# Fitting a minibinder to a peanut S-protein homolog

The site on this S-protein homolog from Arachis hypogaea posed a mixed chemical problem: a binder had to cover a greasy helix and an aromatic loop while accommodating acidic and basic patches nearby. Nothing was measured, and both the structures and the changes in binding were computed.

Target sequence: MSMLLAIIFSLNFNVGVGGEDDLIPPPIVVVSIYNRLNNKELGVHCKDKHTDFGFQRVSVGHMWGFTFRPNPLWFTSLYFCSFTWYGAPVHRFDIYDHNRDKHACETCVWDIFETGPCRATDNDSVQCYAWKQ

Starting binder, with 71 residues and three helices: DEEEEERRDLKKELMKYYVEMLKAKENDEDSKMDEEDLEEAFKFFKSLLKNGSIELLKRYLEEFKEMMKEQ

Co-folded model of the target and the binder:
């Protein structure tokens, strides 16, 4: 029986409901966004379905960021951002995606370059991504 | 008493919405939970039903209702 069917079965027949564990919420996720452009101010505008953080101006070498707590019942956090600087079109990237990032970072530090966002991984490796559009 | 009846009613509603949420997520590839997420969510849900205050139960019920409106 699949895990989903087992859960639904348990709830319909009250089997295994009222578990023994304490009520422990997921850890807070920190998203930090650093401007690594070549001598240009970075415009950042991040939001999800419910929250709009507004347009942020980030000076070269500086950072802006936000925090959130994943929903413990459905885990579908998706934060998407637009990135702008002088002389360039608007670039887009999903700065936090639960399915991509849940095992990658709880403190997610992004370095923004003209070519795309990069994230440090364990052991001093760097993982870089293409802009979404 | 009234508090115990209210708690029982809240639990029934929460279980109903939780099942509907699970069905909805299974049908949406972008929001589909893997087994690890399902296990952790179910653990939290069981603890919420056992240990949650009436106010916390009401808060999660409102979040379920809001999420289902947006589905």

Each variant was made from the best design so far, called the reference, and compared with it.

## 1. S47A/M67F

Binder S47, in helix 2, hydrogen-bonded to the backbone of target D22 and L23, while M67, in helix 3, lay against target W74. Following S47A/M67F, the complex was predicted to be more stable, and this became the reference.

A47 still rested on D22 and L23, and F67 met W74. Aromatic packing may have outweighed the lost hydrogen bonds, though neither edit was tested alone.

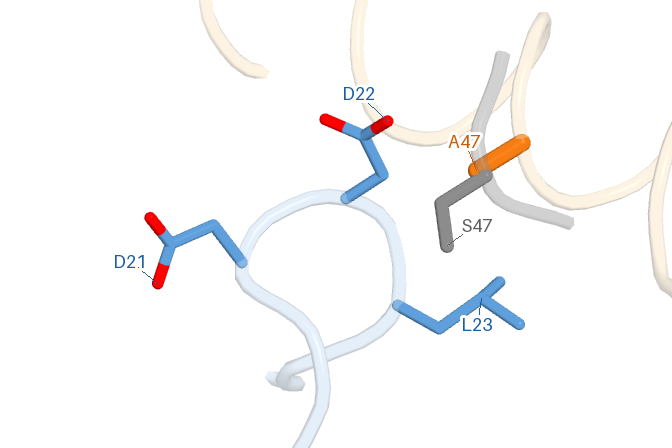
S47A beside target D21, D22 and L23, with the old side chain gray, the new one orange and target residues blue. The close-ups each come from a single predicted structure, whose polar contacts are dashed; some don't hold up in repeat predictions, and the text doesn't count them.

## 2. K25I/A41N/E70L

Binder K25, in helix 1, touched target W74 and hydrogen-bonded to T76; A41 and E70 contacted target L73 and H50, respectively. With these edits, predicted binding fell sharply.

No reliable pose emerged. Crowding at position 41 or losing the T76 bond could have contributed.

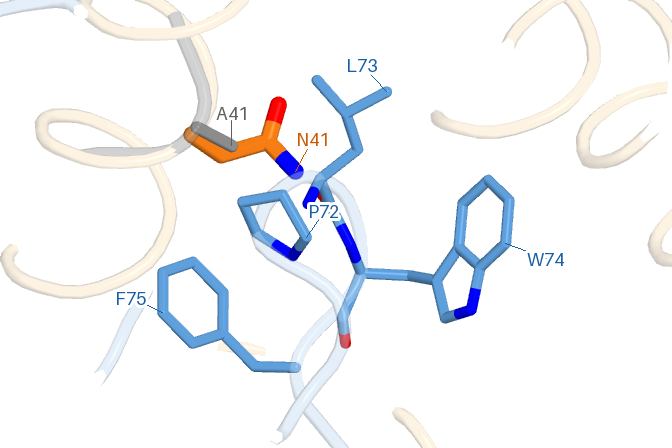
A41N overlaid on the reference pose, near target P72, L73, W74 and F75.

## 3. Y18F/E40Q/A41Y

Binder Y18 grazed target L73, while E40 and A41 in helix 2 lay against target F75 and L73. In this variant, the modelled hold was much weaker.

The binder could not be placed with confidence, but tyrosine plausibly needed more room than alanine had occupied.

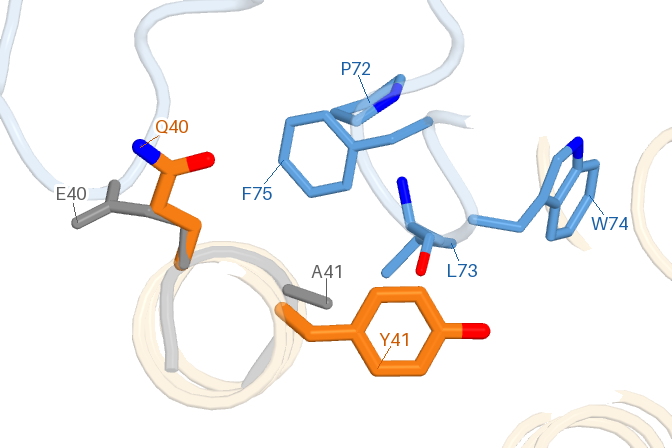
A41Y/E40Q overlaid on the reference pose, near target P72 through F75.

## 4. M33E/E66T/E70D

Binder loop residue M33 covered target W74 and F75; E70 touched target H50, which E66 only brushed. Bearing these edits, the binder was predicted to bind much less strongly.

All three replacements made only marginal contact. Putting a charge beside the aromatic rings in place of methionine was the likeliest cost.

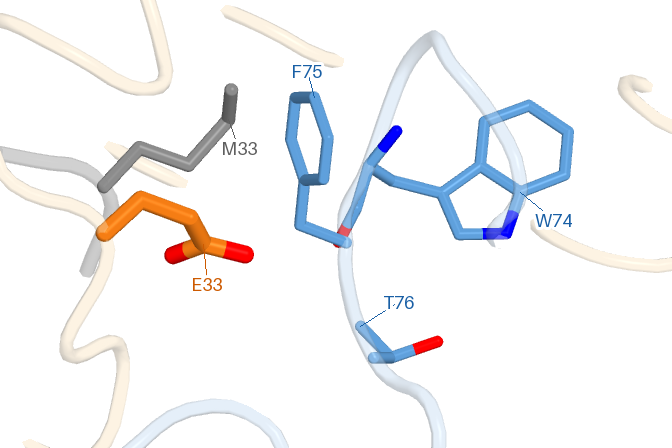
M33E beside target W74, F75 and T76, with the reference overlaid on the new pose.

## 5. D34S/E36D/Y60H

Binder D34 and E36 formed salt bridges with target K102, and E36 also hydrogen-bonded to H103. Binder Y60 rested on target P72 and L73. Following the edits, the computed complex was far less stable.

Both bridges disappeared and H60 scarcely reached its partners, suggesting losses in both charge pairing and packing.

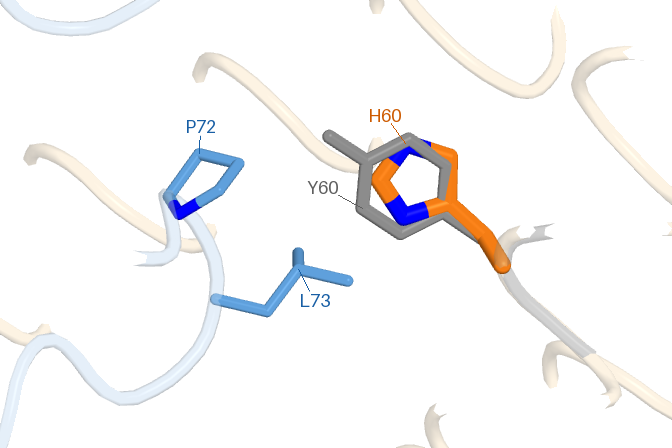
Y60H beside target P72 and L73, in the new pose.

## 6. Y18N/M33R/F67T

Binder Y18 skimmed target L73, M33 contacted target W74 and F75, and F67 also met W74. With all three made more polar, expected binding dropped steeply.

There was no dependable pose, though stripping hydrophobic cover from W74 would be a reasonable explanation.

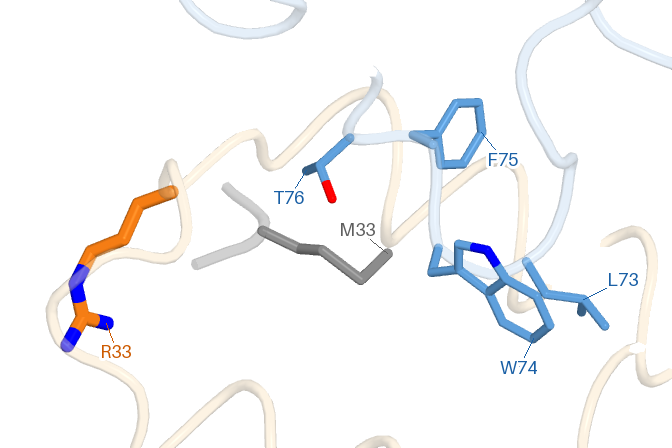
M33R overlaid on the reference pose, near target L73 through T76.

## 7. F64L/E70D

In binder helix 3, F64 touched target L73 and W74, and E70 touched target H50. In the F64L/E70D variant, the predicted hold was essentially unchanged, so the reference stayed.

L64 kept both partners, while D70 formed a salt bridge with target K49. Position 64 apparently did not require a ring, although the edits might have offset each other.

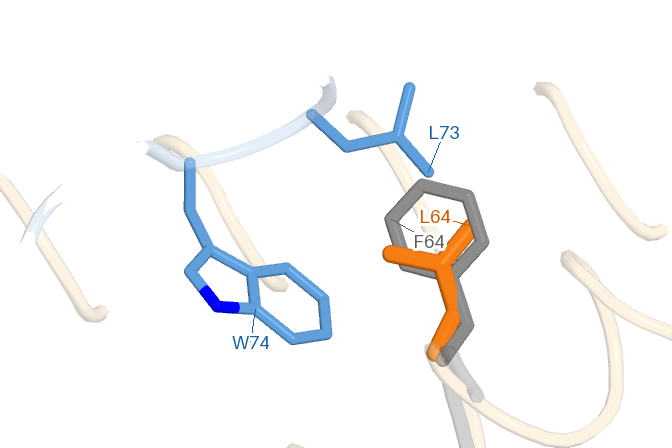
F64L beside target L73 and W74, in the new pose.

## 8. M33S/D37E/E66R

Binder M33 lay on target W74 and F75, and E66 grazed target H50. Binder D37 touched F75, hydrogen-bonded to target H98 and paired with K102. Carrying these edits, the binder was expected to bind far less strongly.

No trustworthy pose was found. Serine may have left the aromatics uncovered, or the longer acid may have disturbed D37's network.

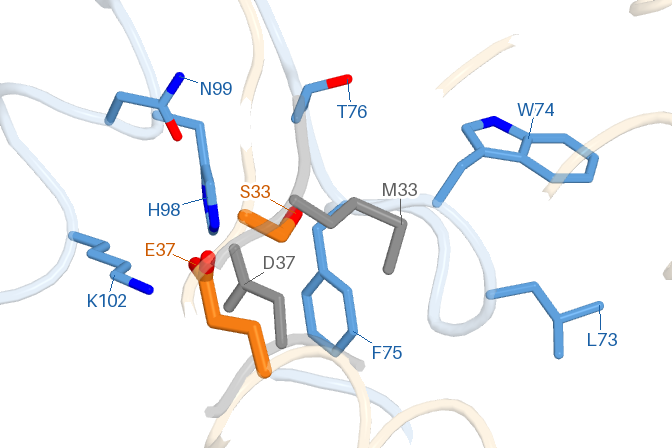
D37E/M33S overlaid on the reference pose, near target W74, F75, H98 and K102.

## 9. Y60A/E63A/F67N

Along binder helix 3, Y60 contacted target P72 and L73, E63 brushed target N71 and W74, and F67 leaned on W74. After these edits, the modelled complex was much less stable.

A60 lost steady contact and A63 remained peripheral, although N67 still reached W74. Removing two rings probably sacrificed too much hydrophobic packing.

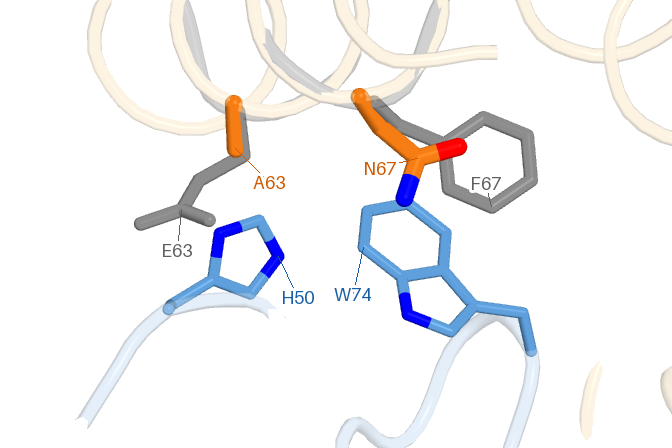
F67N/E63A beside target H50 and W74, in the new pose.

## 10. A47I/F67R

Binder A47 sat against target D22 and L23, and F67 against target W74. With A47I/F67R, predicted binding went down substantially.

I47 additionally reached target D21 and R67 stayed on W74, but binder Y60 lost target P72. Bulk at 47 or charge at 67 may have spoiled the fit despite the retained contacts.

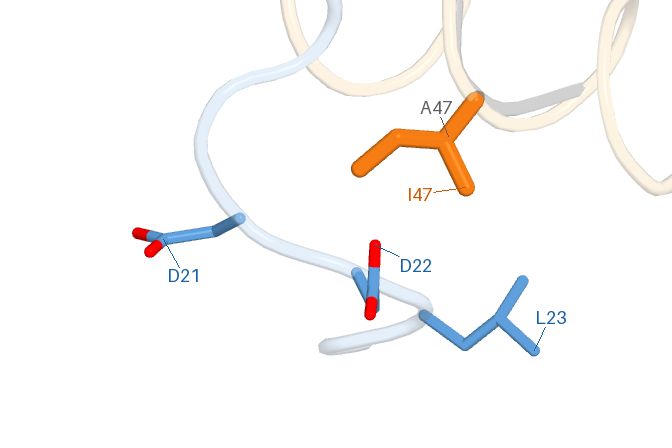
A47I beside target D21, D22 and L23, in the new pose.

## 11. E36R/F45L/N51E

In binder helix 2, E36 engaged target K102 and H103, F45 touched target L73, and N51 skimmed target E20 and L23. This variant's computed hold was far weaker.

Its placement was uncertain. Repulsion was plausible at both ends of the helix, with arginine near K102 and glutamate near E20.

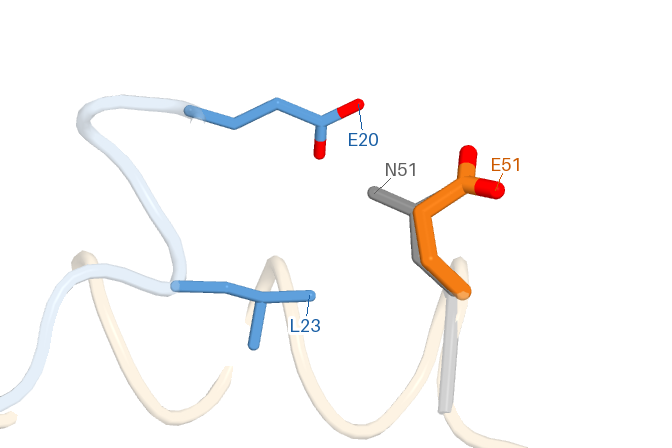
N51E overlaid on the reference pose, near target E20 and L23.

## 12. E36Y/F67W

Binder E36 paired with target K102 and hydrogen-bonded to H103, while F67 contacted target W74. Bearing E36Y/F67W, the binder was predicted to bind much less tightly.

Y36 rested on H103 without either polar bond, and W67 remained on W74. The missing acid was a likely cause, though tryptophan could also have been too large.

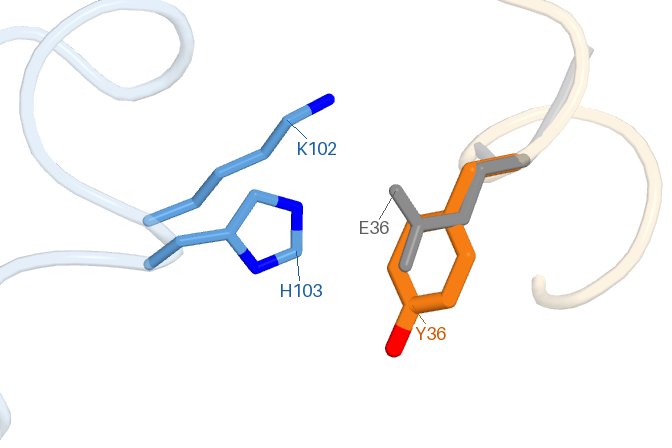
E36Y beside target K102 and H103, in the new pose.

## 13. A41S/E63Q/F64L

Binder A41 touched target L73, E63 grazed target N71 and W74, and F64 lay against L73 and W74. Following these edits, the predicted complex was more stable, and all three entered the reference.

S41 hydrogen-bonded to the L73 backbone, Q63 bonded to N71, and L64 preserved the packing. Since F64L had appeared in a neutral variant, the new hydrogen bonds were the likelier source of the gain.

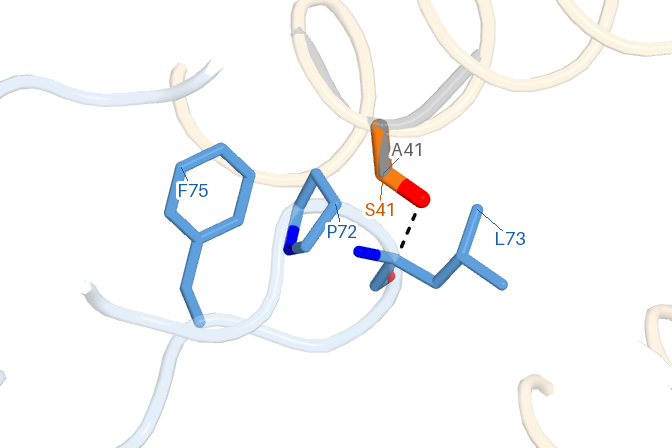
A41S beside target P72, L73 and F75, in the new pose.

## 14. Y18T/L48K

Binder Y18 now rested on target L11 and L73, and L48 on target L23. With Y18T/L48K, modelled binding fell markedly.

No convincing pose remained. Shrinking one side chain and charging the other probably left these leucines poorly covered.

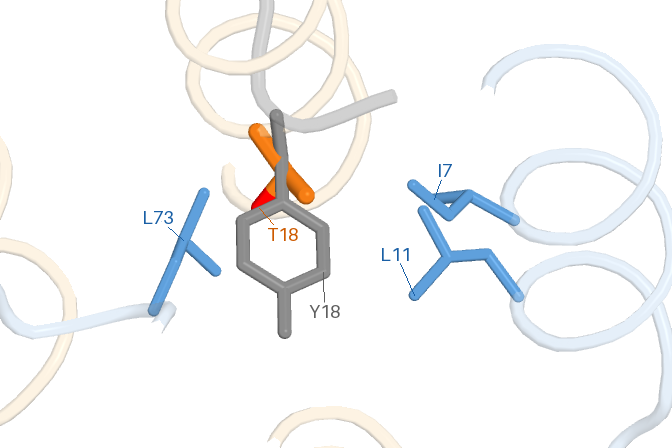
Y18T near target I7, L11 and L73.

## 15. K43Q/F44L/F45N

Binder K43 had no steady partner, but F44 spanned target L23, I24, P72 and L73, and F45 linked target L11 and L73. In this variant, the expected hold was much weaker.

Q43 stayed uninvolved, L44 kept only P72 and L73, and N45 hardly reached L73. The phenylalanines seemed to have tied separate target patches together.

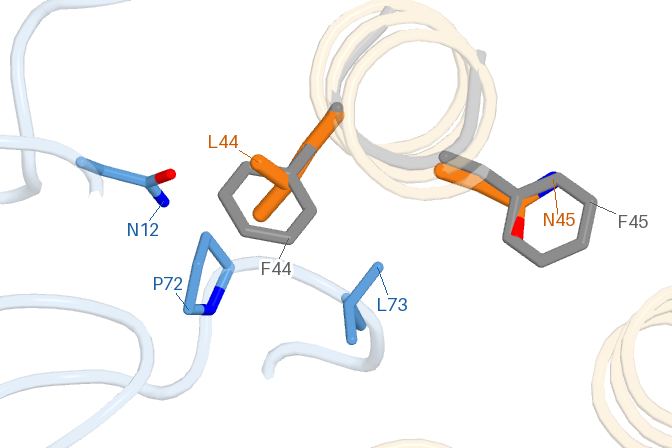
F44L/F45N beside target N12, P72 and L73, in the new pose.

## 16. E39L/S41K

Binder E39 brushed target M3, and S41 hydrogen-bonded to the backbone of target L73. Carrying E39L/S41K, the binder was computed to bind far less strongly.

L39 made no lasting contact. K41 bonded to the target N71 backbone and touched P72 through W74, but binder K25 and E40 lost contacts with target T76 and F75. The long lysine may have displaced its neighbors.

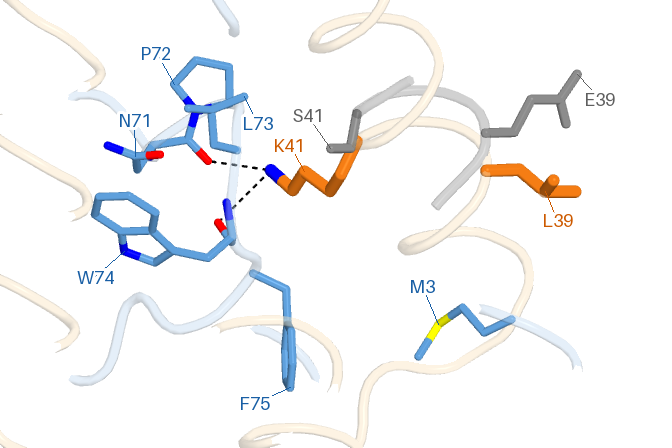
S41K/E39L near target M3 and N71 through F75.

## 17. E36D/A47L/L48M

Binder E36 engaged target K102 and H103, A47 lay along target D21 through L23, and L48 touched L23. Following these edits, the modelled complex was less stable.

D36 lost both partners, L47 lost D22, and M48 retained L23. The shorter acid probably could not reach, though bulk at 47 may also have mattered.

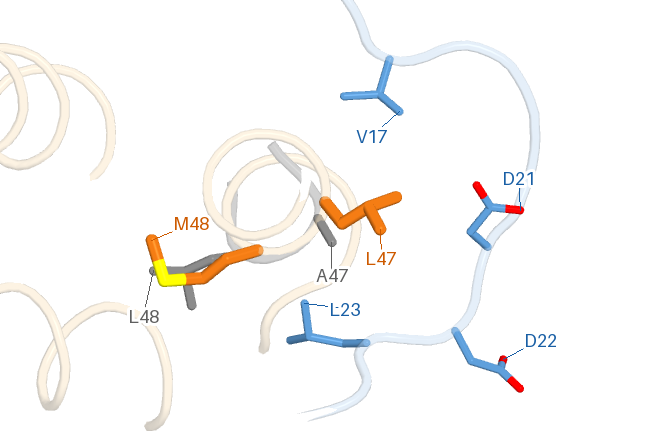
A47L/L48M near target V17, D21, D22 and L23.

## What the predictions favored

The best design was variant 13, carrying A41S/S47A/E63Q/F64L/M67F, and it was predicted to bind far better than the start.

Final sequence: DEEEEERRDLKKELMKYYVEMLKAKENDEDSKMDEEDLEESFKFFKALLKNGSIELLKRYLEQLKEFMKEQ

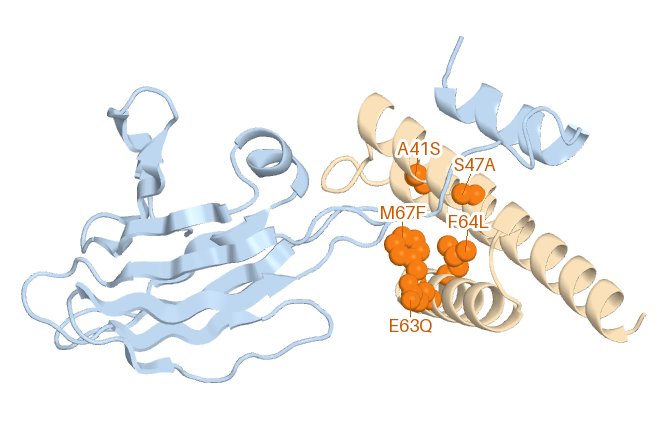
The final complex, with the target pale blue, the binder pale orange and side chains changed from the start as orange spheres.

Because edits came in groups, preferences at single positions remained inferences. The predictions favored hydrophobic cover around the target's P72 to F75 loop: methionine at binder position 33, aromatics at 44, 45, 60 and 67, and leucine or phenylalanine at 64. Binder Y18 and L48 extended that cover to target L11 and L23.

Around this core, they favored binder acids D34, E36 and D37 facing target H98, K102 and H103, with side-chain length apparently mattering alongside charge. Small residues suited binder positions 41 and 47, and S41 and Q63 supplied hydrogen bonds to the target loop. The predictions argued against bulk at 41 or 47, polar replacements in the hydrophobic core, and shortening, removing or reversing the acid at 36.